The target was a UBX domain-containing protein from Methanomicrobia.

Target sequence: MGLSDQNLKESKNYRIMIDSEGIGHIRILRRINLRTLMEIFKDLYMELKKNPEKSPHMRIYVSPSIYEEMSDNMKYFHEFAVSCMDGTFELIIIS

Starting minibinder sequence: MKRVRLTLSPDLSEKLKKIFKRFLKLDEKSNGKGDDKESESIEDEFRRVVREANSDDVTFRIQ

In silico complex, binder last:
């Protein structure tokens, strides 16, 4: 876990960071497959669990066009994340 | 911006939690290396569980 706002991972397809409040943020920049989504979730979840004083809190951001392009993969992932999160998981569609 | 909300049945939720526990164990055992077959098996099980879920297992809302 970082000591402040940090990018945990960065690629042309997505960015992951944890802000100063301890909230995990996933920004989807281009279509990615379900396995990658599951791995992103797992990696961020494990980082958030390192702070025992807070329940984990995650937000994923996706544009309307990418949300539609990912179709069932996004819906399946959302079901997985909501089920597995012992904290707060939010899916946000933003232009 | 829009927020997407899901409510899942206890049955579906428990199945997905078990899949996640398997996924976490992959990291513990192998540091994620050399076990692509188990990773593919976990993804396949996940796709099967969500594909076979009834329409009543998931409630979907956009706010």
């Amino acid at each position: 876990m970082g000591l402040s706002d940090q990018n945990l991972k960065e690629s042309k397809n997505y960015r992951i960071m944890i802000d100063s409040e301890g909230i995990g943020h996933i920004r989807i920049l281009r279509r990615i497959n379900l396995r990658t989504l599951m791995e992103i979730f797992k990696d961020l979840y494990m980082e958030l669990k390192k702070n025992p004083e807070k329940s984990p809190h995650m937000r994923i951001y996706v544009s309307p066009s990418i949300y539609e392009e990912m179709s069932d993969n996004m819906k399946y992932f959302h079901e997985f994340a909501v089920s597995c999160m012992d904290g707060t998981f939010e899916l946000i569609i933003i232009s | 911006m829009k927020r997407v909300r899901l409510t899942l049945s206890p049955d579906l939720s428990e199945k997905l939690k078990k899949i996640f526990k398997r996924f976490l164990k992959l990291d513990e055992k192998s540091n994620g290396k050399g076990d692509d077959k188990e990773s593919e098996s976990i993804e396949d099980e996940f796709r099967r569980v969500v594909r076979e879920a009834n329409s009543d297992d998931v409630t979907f809302r956009i706010q």

All structures and effects on binding described here were computed, not measured in the lab.

## Mutant 1

The binder substitutions Ile19→Ser and Glu40→Val together were predicted to bind far worse than the starting design, the first incumbent. Ile19 in helix 1 had only grazed target Phe80, as Glu40 in helix 2 had grazed target Arg35. The mutant could not be placed reliably, and such faint contacts did not explain so large a loss.

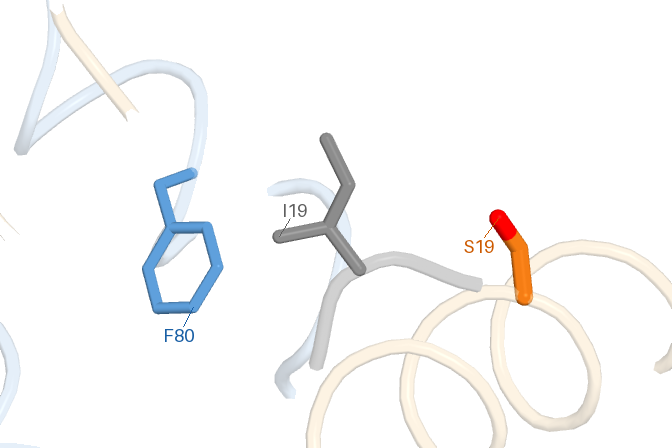
Ile19→Ser laid onto the earlier pose beside target Phe80, with the old side chain gray, the new one orange and the target blue. Here and below, any dashes link polar atoms that lie close in one sampled model; some don't hold up in repeat predictions, and the text doesn't count them.

## Mutant 2

With Phe20→Tyr, the design was predicted to bind worse. Phe20 reached from helix 1 into a largely hydrophobic patch formed by target Phe41, Lys42, Tyr45, Phe80 and Cys84. No dependable binding mode emerged for tyrosine, whose extra hydroxyl may have lacked either room or a hydrogen-bond partner there.

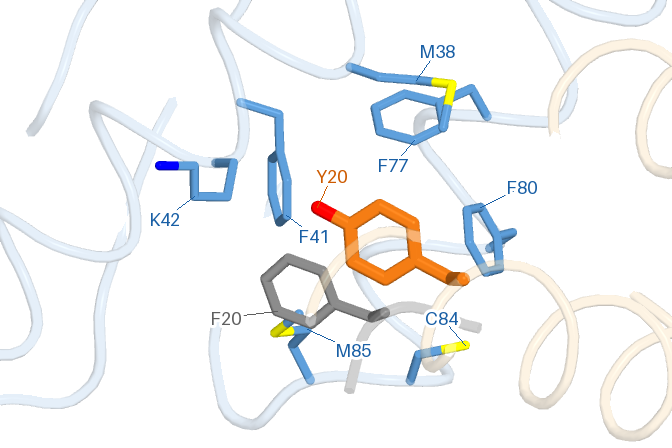
Phe20→Tyr among target residues including Phe41, Lys42, Phe80 and Cys84.

## Mutant 3

Pairing Phe20→Tyr with Val50→Tyr gave a mutant predicted to bind far worse than the incumbent. Val50 in helix 2 had rested against target Tyr76, and the new contacts were uncertain. Since the loss exceeded that from Phe20→Tyr alone, the bulky ring at position 50 probably added a penalty in this background.

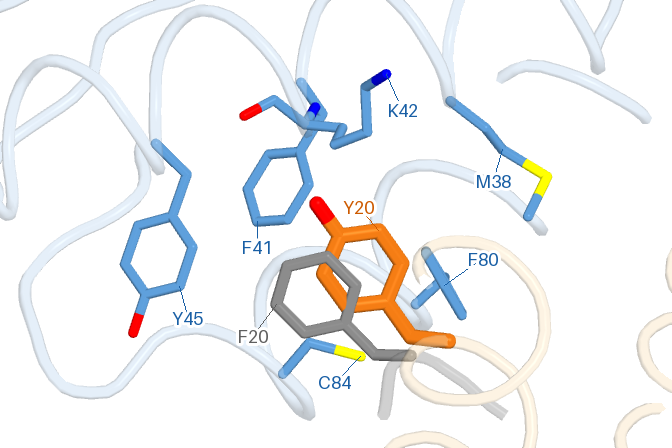
The Phe20→Tyr substitution of this pair, with target Phe41, Tyr45, Phe80 and their neighbors.

## Mutant 4

Leu24→Phe, Asp36→Leu and Glu43→Ala came together, and the result was predicted to bind worse. Leu24 in helix 1 had lain against target Lys42 and Met46. In helix 2, Asp36 and Glu43 had brushed target Arg35, with Glu43 also near Leu34. Crowding at position 24 or removing acids near an arginine could have been responsible, but there was no trustworthy complex to inspect.

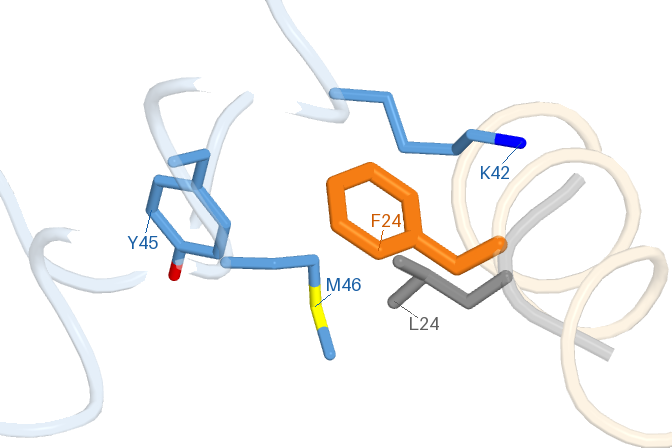
Leu24→Phe beside target Lys42, Tyr45 and Met46.

## Mutant 5

Lys2→Ile left predicted binding about the same and was not kept. Either residue, in strand 1, made a backbone-to-backbone hydrogen bond with target Ile93. Such pairing does not directly involve the side chain, which likely explained the tolerance. Elsewhere, binder Arg47 picked up a contact with target Tyr76, without evident benefit.

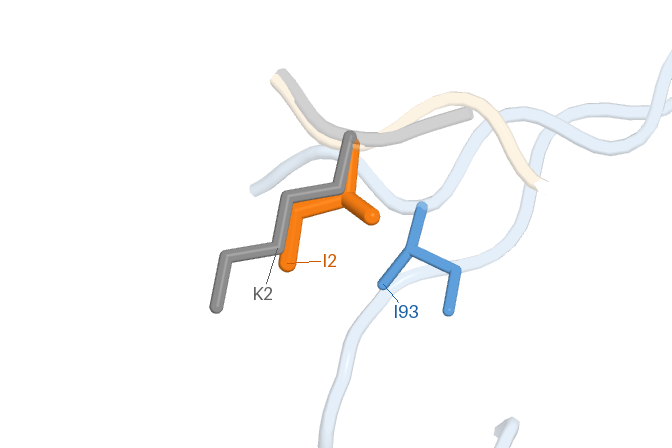
Lys2→Ile next to target Ile93.

## Mutant 6

The charge reversal Arg47→Glu in helix 2 was predicted to bind worse. Arg47 had leaned on target Leu34, and the mutant's position on the target was unclear. Arginine's long hydrocarbon stem can cover a nonpolar neighbor, whereas the shorter glutamate may have brought its charge too close to the leucine.

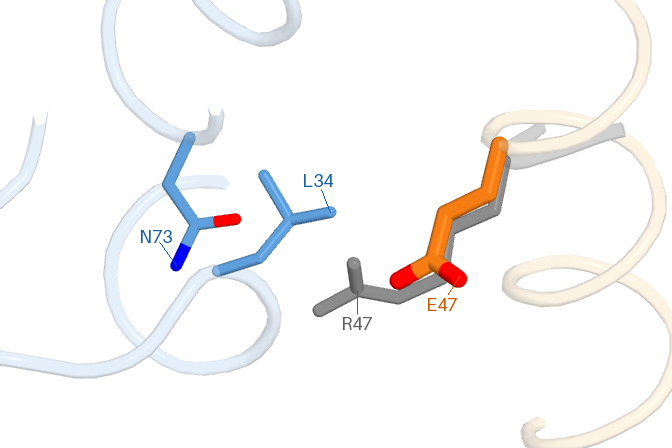
Arg47→Glu with target Leu34 and Asn73.

## Mutant 7

A mutant carrying Arg3→Asp, Val50→Thr and Val58→Ile was predicted to bind worse. Arg3 in strand 1 had formed a salt bridge with target Glu90, while Val50 touched target Tyr76 and Val58, in strand 2, touched target Glu79. Repulsion between Asp3 and Glu90 was a plausible cause, although the complex was poorly defined and no substitution was tested alone.

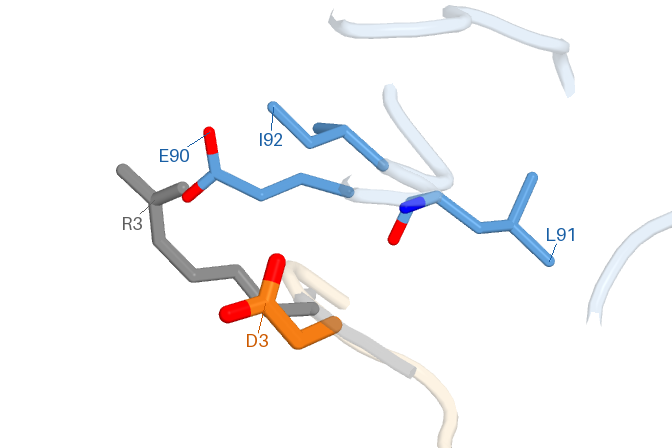
Arg3→Asp opposite target Glu90, Leu91 and Ile92.

## Mutant 8

After Phe23→Ala, the binder was predicted to bind worse. This helix 1 ring had covered target Met38, Glu39 and Lys42, next to the Phe20 site. The alanine version found no convincing fit, presumably because a methyl group could not span the methionine and the stems of its charged neighbors.

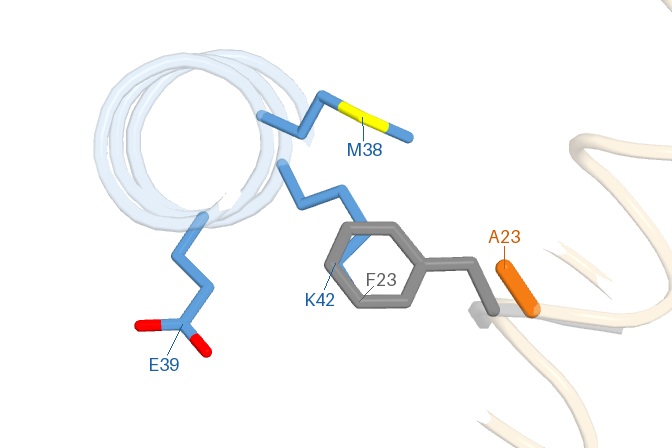
Phe23→Ala facing target Met38, Glu39 and Lys42.

## Mutant 9

Leu6→Ala, in strand 1, was predicted to bind far better, and this mutant became the incumbent. Leu6 had contacted target His78, Glu79 and Val82. Alanine kept only His78, but binder Phe60 in strand 2 now settled against His78 and Glu79. The leucine had probably acted as a wedge holding the binder's sheet off the target helix. A side chain can touch the target extensively and still be too large for its site.

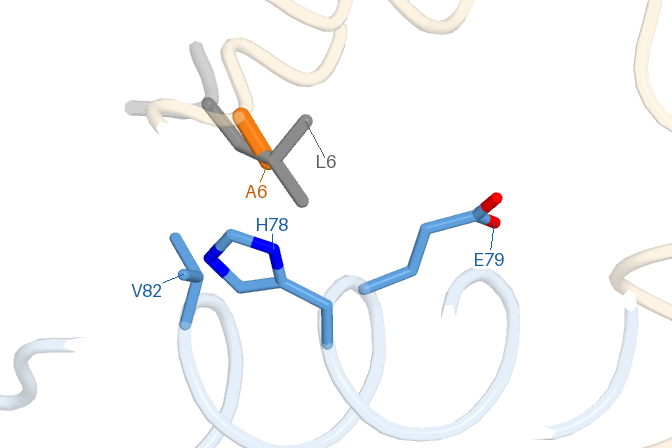
Leu6→Ala against target His78, Glu79 and Val82.

## Mutant 10

Adding Phe46→Leu and Arg47→Lys in helix 2 produced a design predicted to bind better, and both were carried forward. Leu46 retained the ring's contacts with target Leu34, Met38 and Phe80 but not Tyr76. Lys47 stayed on Leu34 and reached Tyr76, giving up the arginine's hydrogen bond to target Asn73.

Farther away, binder Arg5 gained a salt bridge with target Glu90, and binder Leu8 met Val82. Binder Val4, Ala6 and Leu24 eased off target Ile93, His78 and Met46, respectively. This suggested that the whole binder had reseated, though neither substitution could be credited alone.

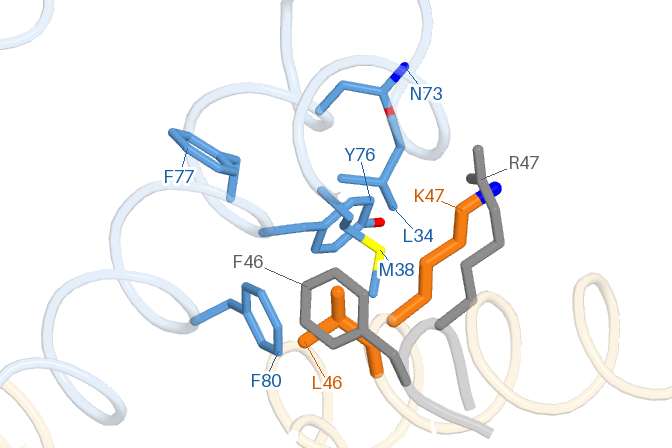
Phe46→Leu and Arg47→Lys amid target residues including Leu34, Met38, Tyr76 and Phe80.

## Mutant 11

At the same positions, Leu46→Trp with Lys47→Asn was predicted to bind far worse than the new incumbent. No credible arrangement of the complex was found. Tryptophan may have overfilled the space between target Leu34, Met38 and Phe80, while asparagine was probably too short and polar to replace lysine along Leu34 and Tyr76.

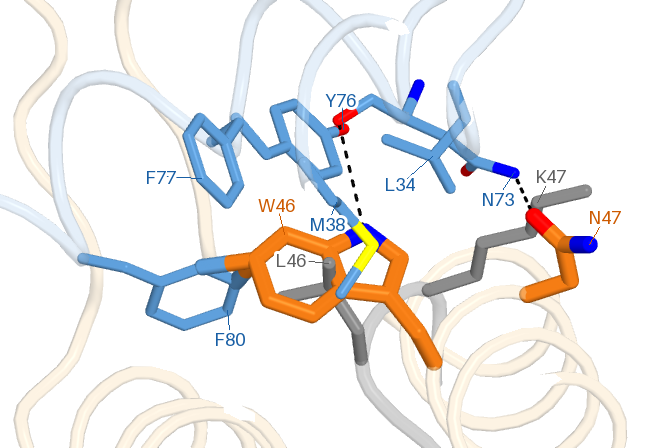
Leu46→Trp and Lys47→Asn with target Leu34, Met38, Tyr76, Phe80 and nearby residues.

## Mutant 12

Ala6→Phe and Lys47→Tyr made a mutant that was predicted to bind far worse. Ala6 had sat just within reach of target His78 and Val82, and Lys47 had lain along Leu34 and Tyr76. The new contacts could not be established. A clash at position 6 would fit the earlier preference for alanine over leucine, but the tyrosine may also have contributed.

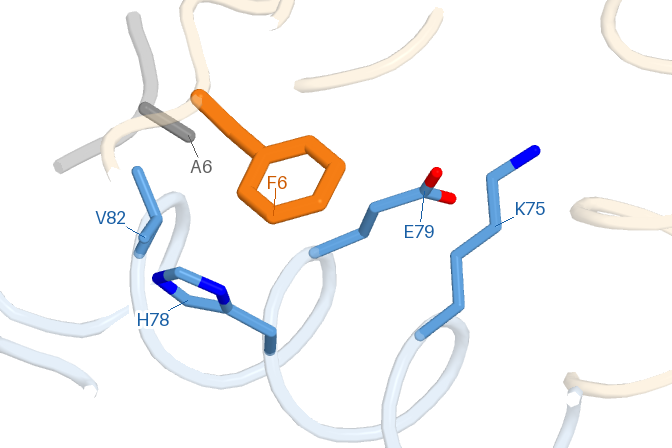
Ala6→Phe near target Lys75, His78, Glu79 and Val82.

## Mutant 13

With Met1→Ser, Lys2→Thr and Glu43→Gln, the design was predicted to bind better and took over as incumbent. At the N-terminus, Ser1 traded methionine's packing against target Ile92 and Ile94 for a backbone hydrogen bond to target Ser95. Thr2 preserved the backbone pairing with Ile93. Gln43 lay against target Leu34 and Arg35, which glutamate had hardly reached. A neutral amide may sit more comfortably beside leucine, but the gain belonged to the set.

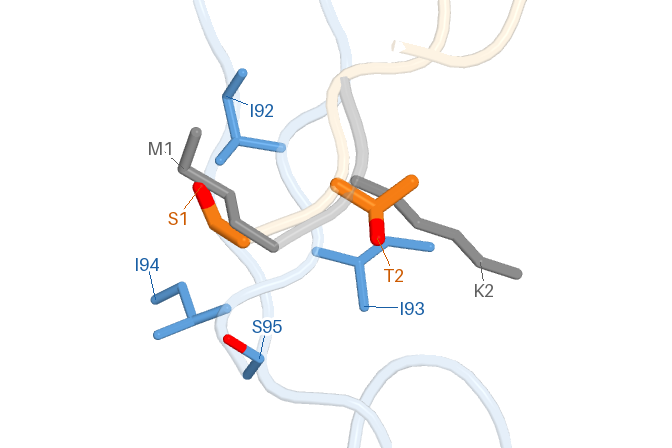
Met1→Ser and Lys2→Thr alongside target Ile92, Ile93, Ile94 and Ser95.

## Mutant 14

Leu8→Phe plus Val58→Asp was predicted to bind far worse. Leu8 in strand 1 had contacted target Glu79 and Val82, and Val58 had contacted Glu79. Neither replacement held a lasting contact. Binder Val4, Ala6 and Thr7 gained interactions, but Ser1 lost its bond to target Ser95, and Arg3 and Arg5 lost their packing against target Glu90. The ring may have fitted poorly, and the aspartate may have been repelled by Glu79.

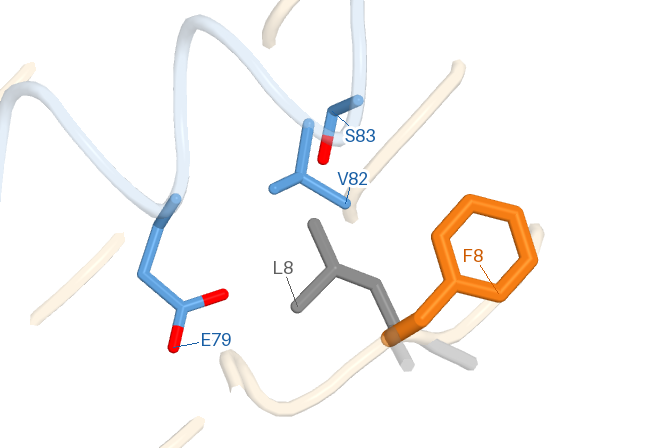
Leu8→Phe with target Glu79, Val82 and Ser83.

## Mutant 15

The combination of Leu24→Val and Phe60→Tyr was predicted to bind better, making it the next incumbent. Val24 touched target Met46 as well as Lys42, where leucine had by then touched only Lys42. Tyr60 stayed against target His78 and added packing and a hydrogen bond to Glu79, while binder Ile19 closed onto target Phe80. The added hydroxyl had a carboxylate partner here, which plausibly helped, though its share could not be separated from the valine's.

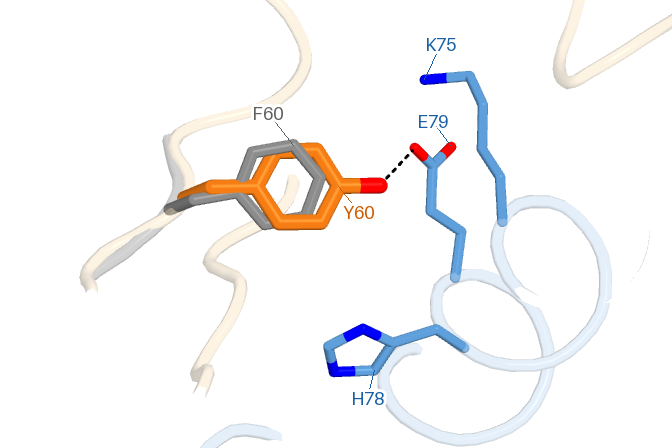
Phe60→Tyr beside target Lys75, His78 and Glu79.

## Mutant 16

Asp11→Ala, Ser39→Val and Arg51→Asn were together predicted to bind about as well as the incumbent, which stayed. Position 11 in helix 1 had no persistent target contact either way. In helix 2, Val39 still touched target Arg35 but lacked serine's hydrogen bond, and Asn51 reproduced arginine's packing and hydrogen bond with target Tyr76. Binder Lys47 slipped off target Leu34. These losses were apparently minor or offset.

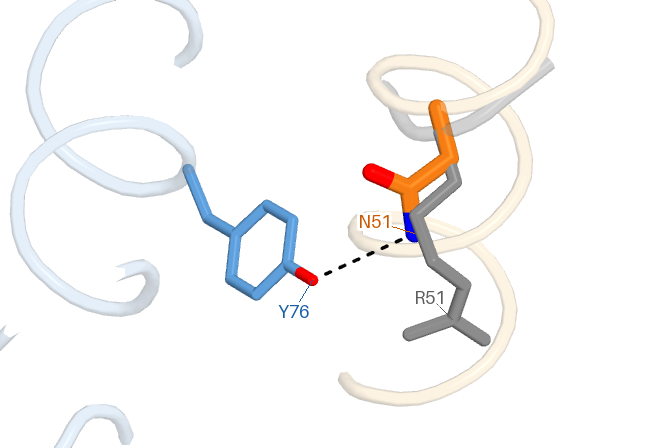
Arg51→Asn next to target Tyr76.

## Mutant 17

Introducing Leu8→Asn, Phe20→Val and Leu46→Met gave a design predicted to bind far worse. Leu8 had covered target Glu79, Val82 and Ser83, Phe20 had filled the patch around target Phe41 and Phe80, and Leu46 had bridged target Leu34, Met38, Tyr76 and Phe80. The mutant's binding mode was unresolved. Valine probably left a cavity and asparagine removed nonpolar surface, but the individual costs were unknown.

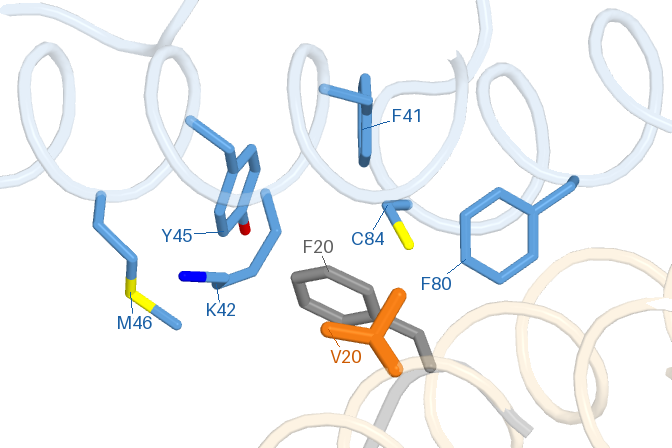
Phe20→Val laid onto the earlier pose, with target Phe41, Lys42, Tyr45, Met46, Phe80 and Cys84.

## Mutant 18

Lys17→Arg in helix 1 made no appreciable difference to predicted binding and was not adopted. Both side chains touched target Ser83, and arginine added a hydrogen bond to its backbone. Such a bond may bring little when it merely replaces bonds to water.

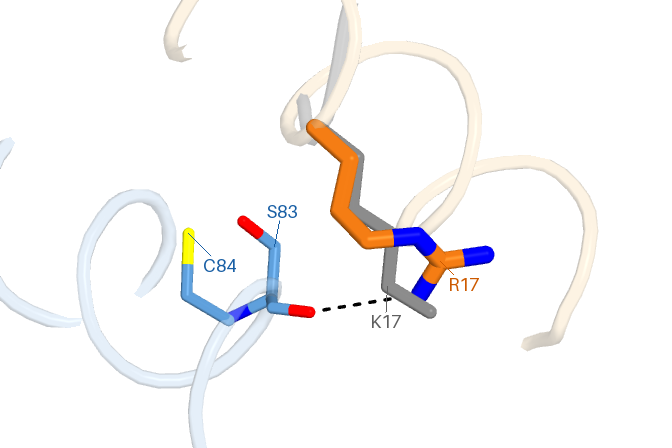
Lys17→Arg near target Ser83 and Cys84.

## What the predictions favored

The best design overall was mutant 15, predicted to bind far better than the start. It carried Met1→Ser, Lys2→Thr, Leu6→Ala, Leu24→Val, Glu43→Gln, Phe46→Leu, Arg47→Lys and Phe60→Tyr.

Final sequence: STRVRATLSPDLSEKLKKIFKRFVKLDEKSNGKGDDKESESIQDELKRVVREANSDDVTYRIQ

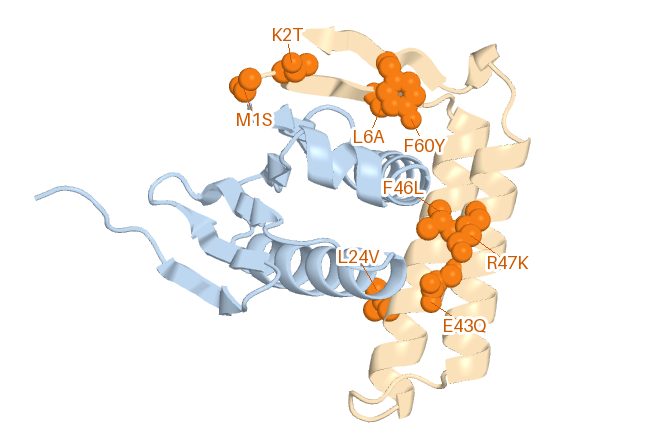
The final complex, with the target pale blue, the binder pale orange and side chains that differ from the start as orange spheres.

The predictions favored a hydrophobic center against the target's helices, with phenylalanines at binder positions 20 and 23, each supported by a single substitution. Around them, combined substitutions pointed to moderate aliphatic residues at 8, 24, 46, 50 and 58, glutamine at 43, and lysine at 47 along target Leu34 and Tyr76.

In the binder's sheet, the clearest preference was for a small residue at position 6, which appeared to let the aromatic at 60 reach target His78 and Glu79, with tyrosine supplying a hydrogen bond. Binder positions 2 and 4 paired through their backbones with target Ile93 and Leu91, and arginines at 3 and 5 complemented target Glu90. Binder positions 2, 11, 17, 39 and 51 tolerated the changes tried.

The modelled outcomes argued against a hydroxyl at binder position 20, truncation at 23, bulk at 6 and an acid at 47. Less certainly, because the substitutions came in groups, they also disfavored large rings at 8, 24, 46, 47 and 50, and acids at 3 and 58 facing the target's glutamates.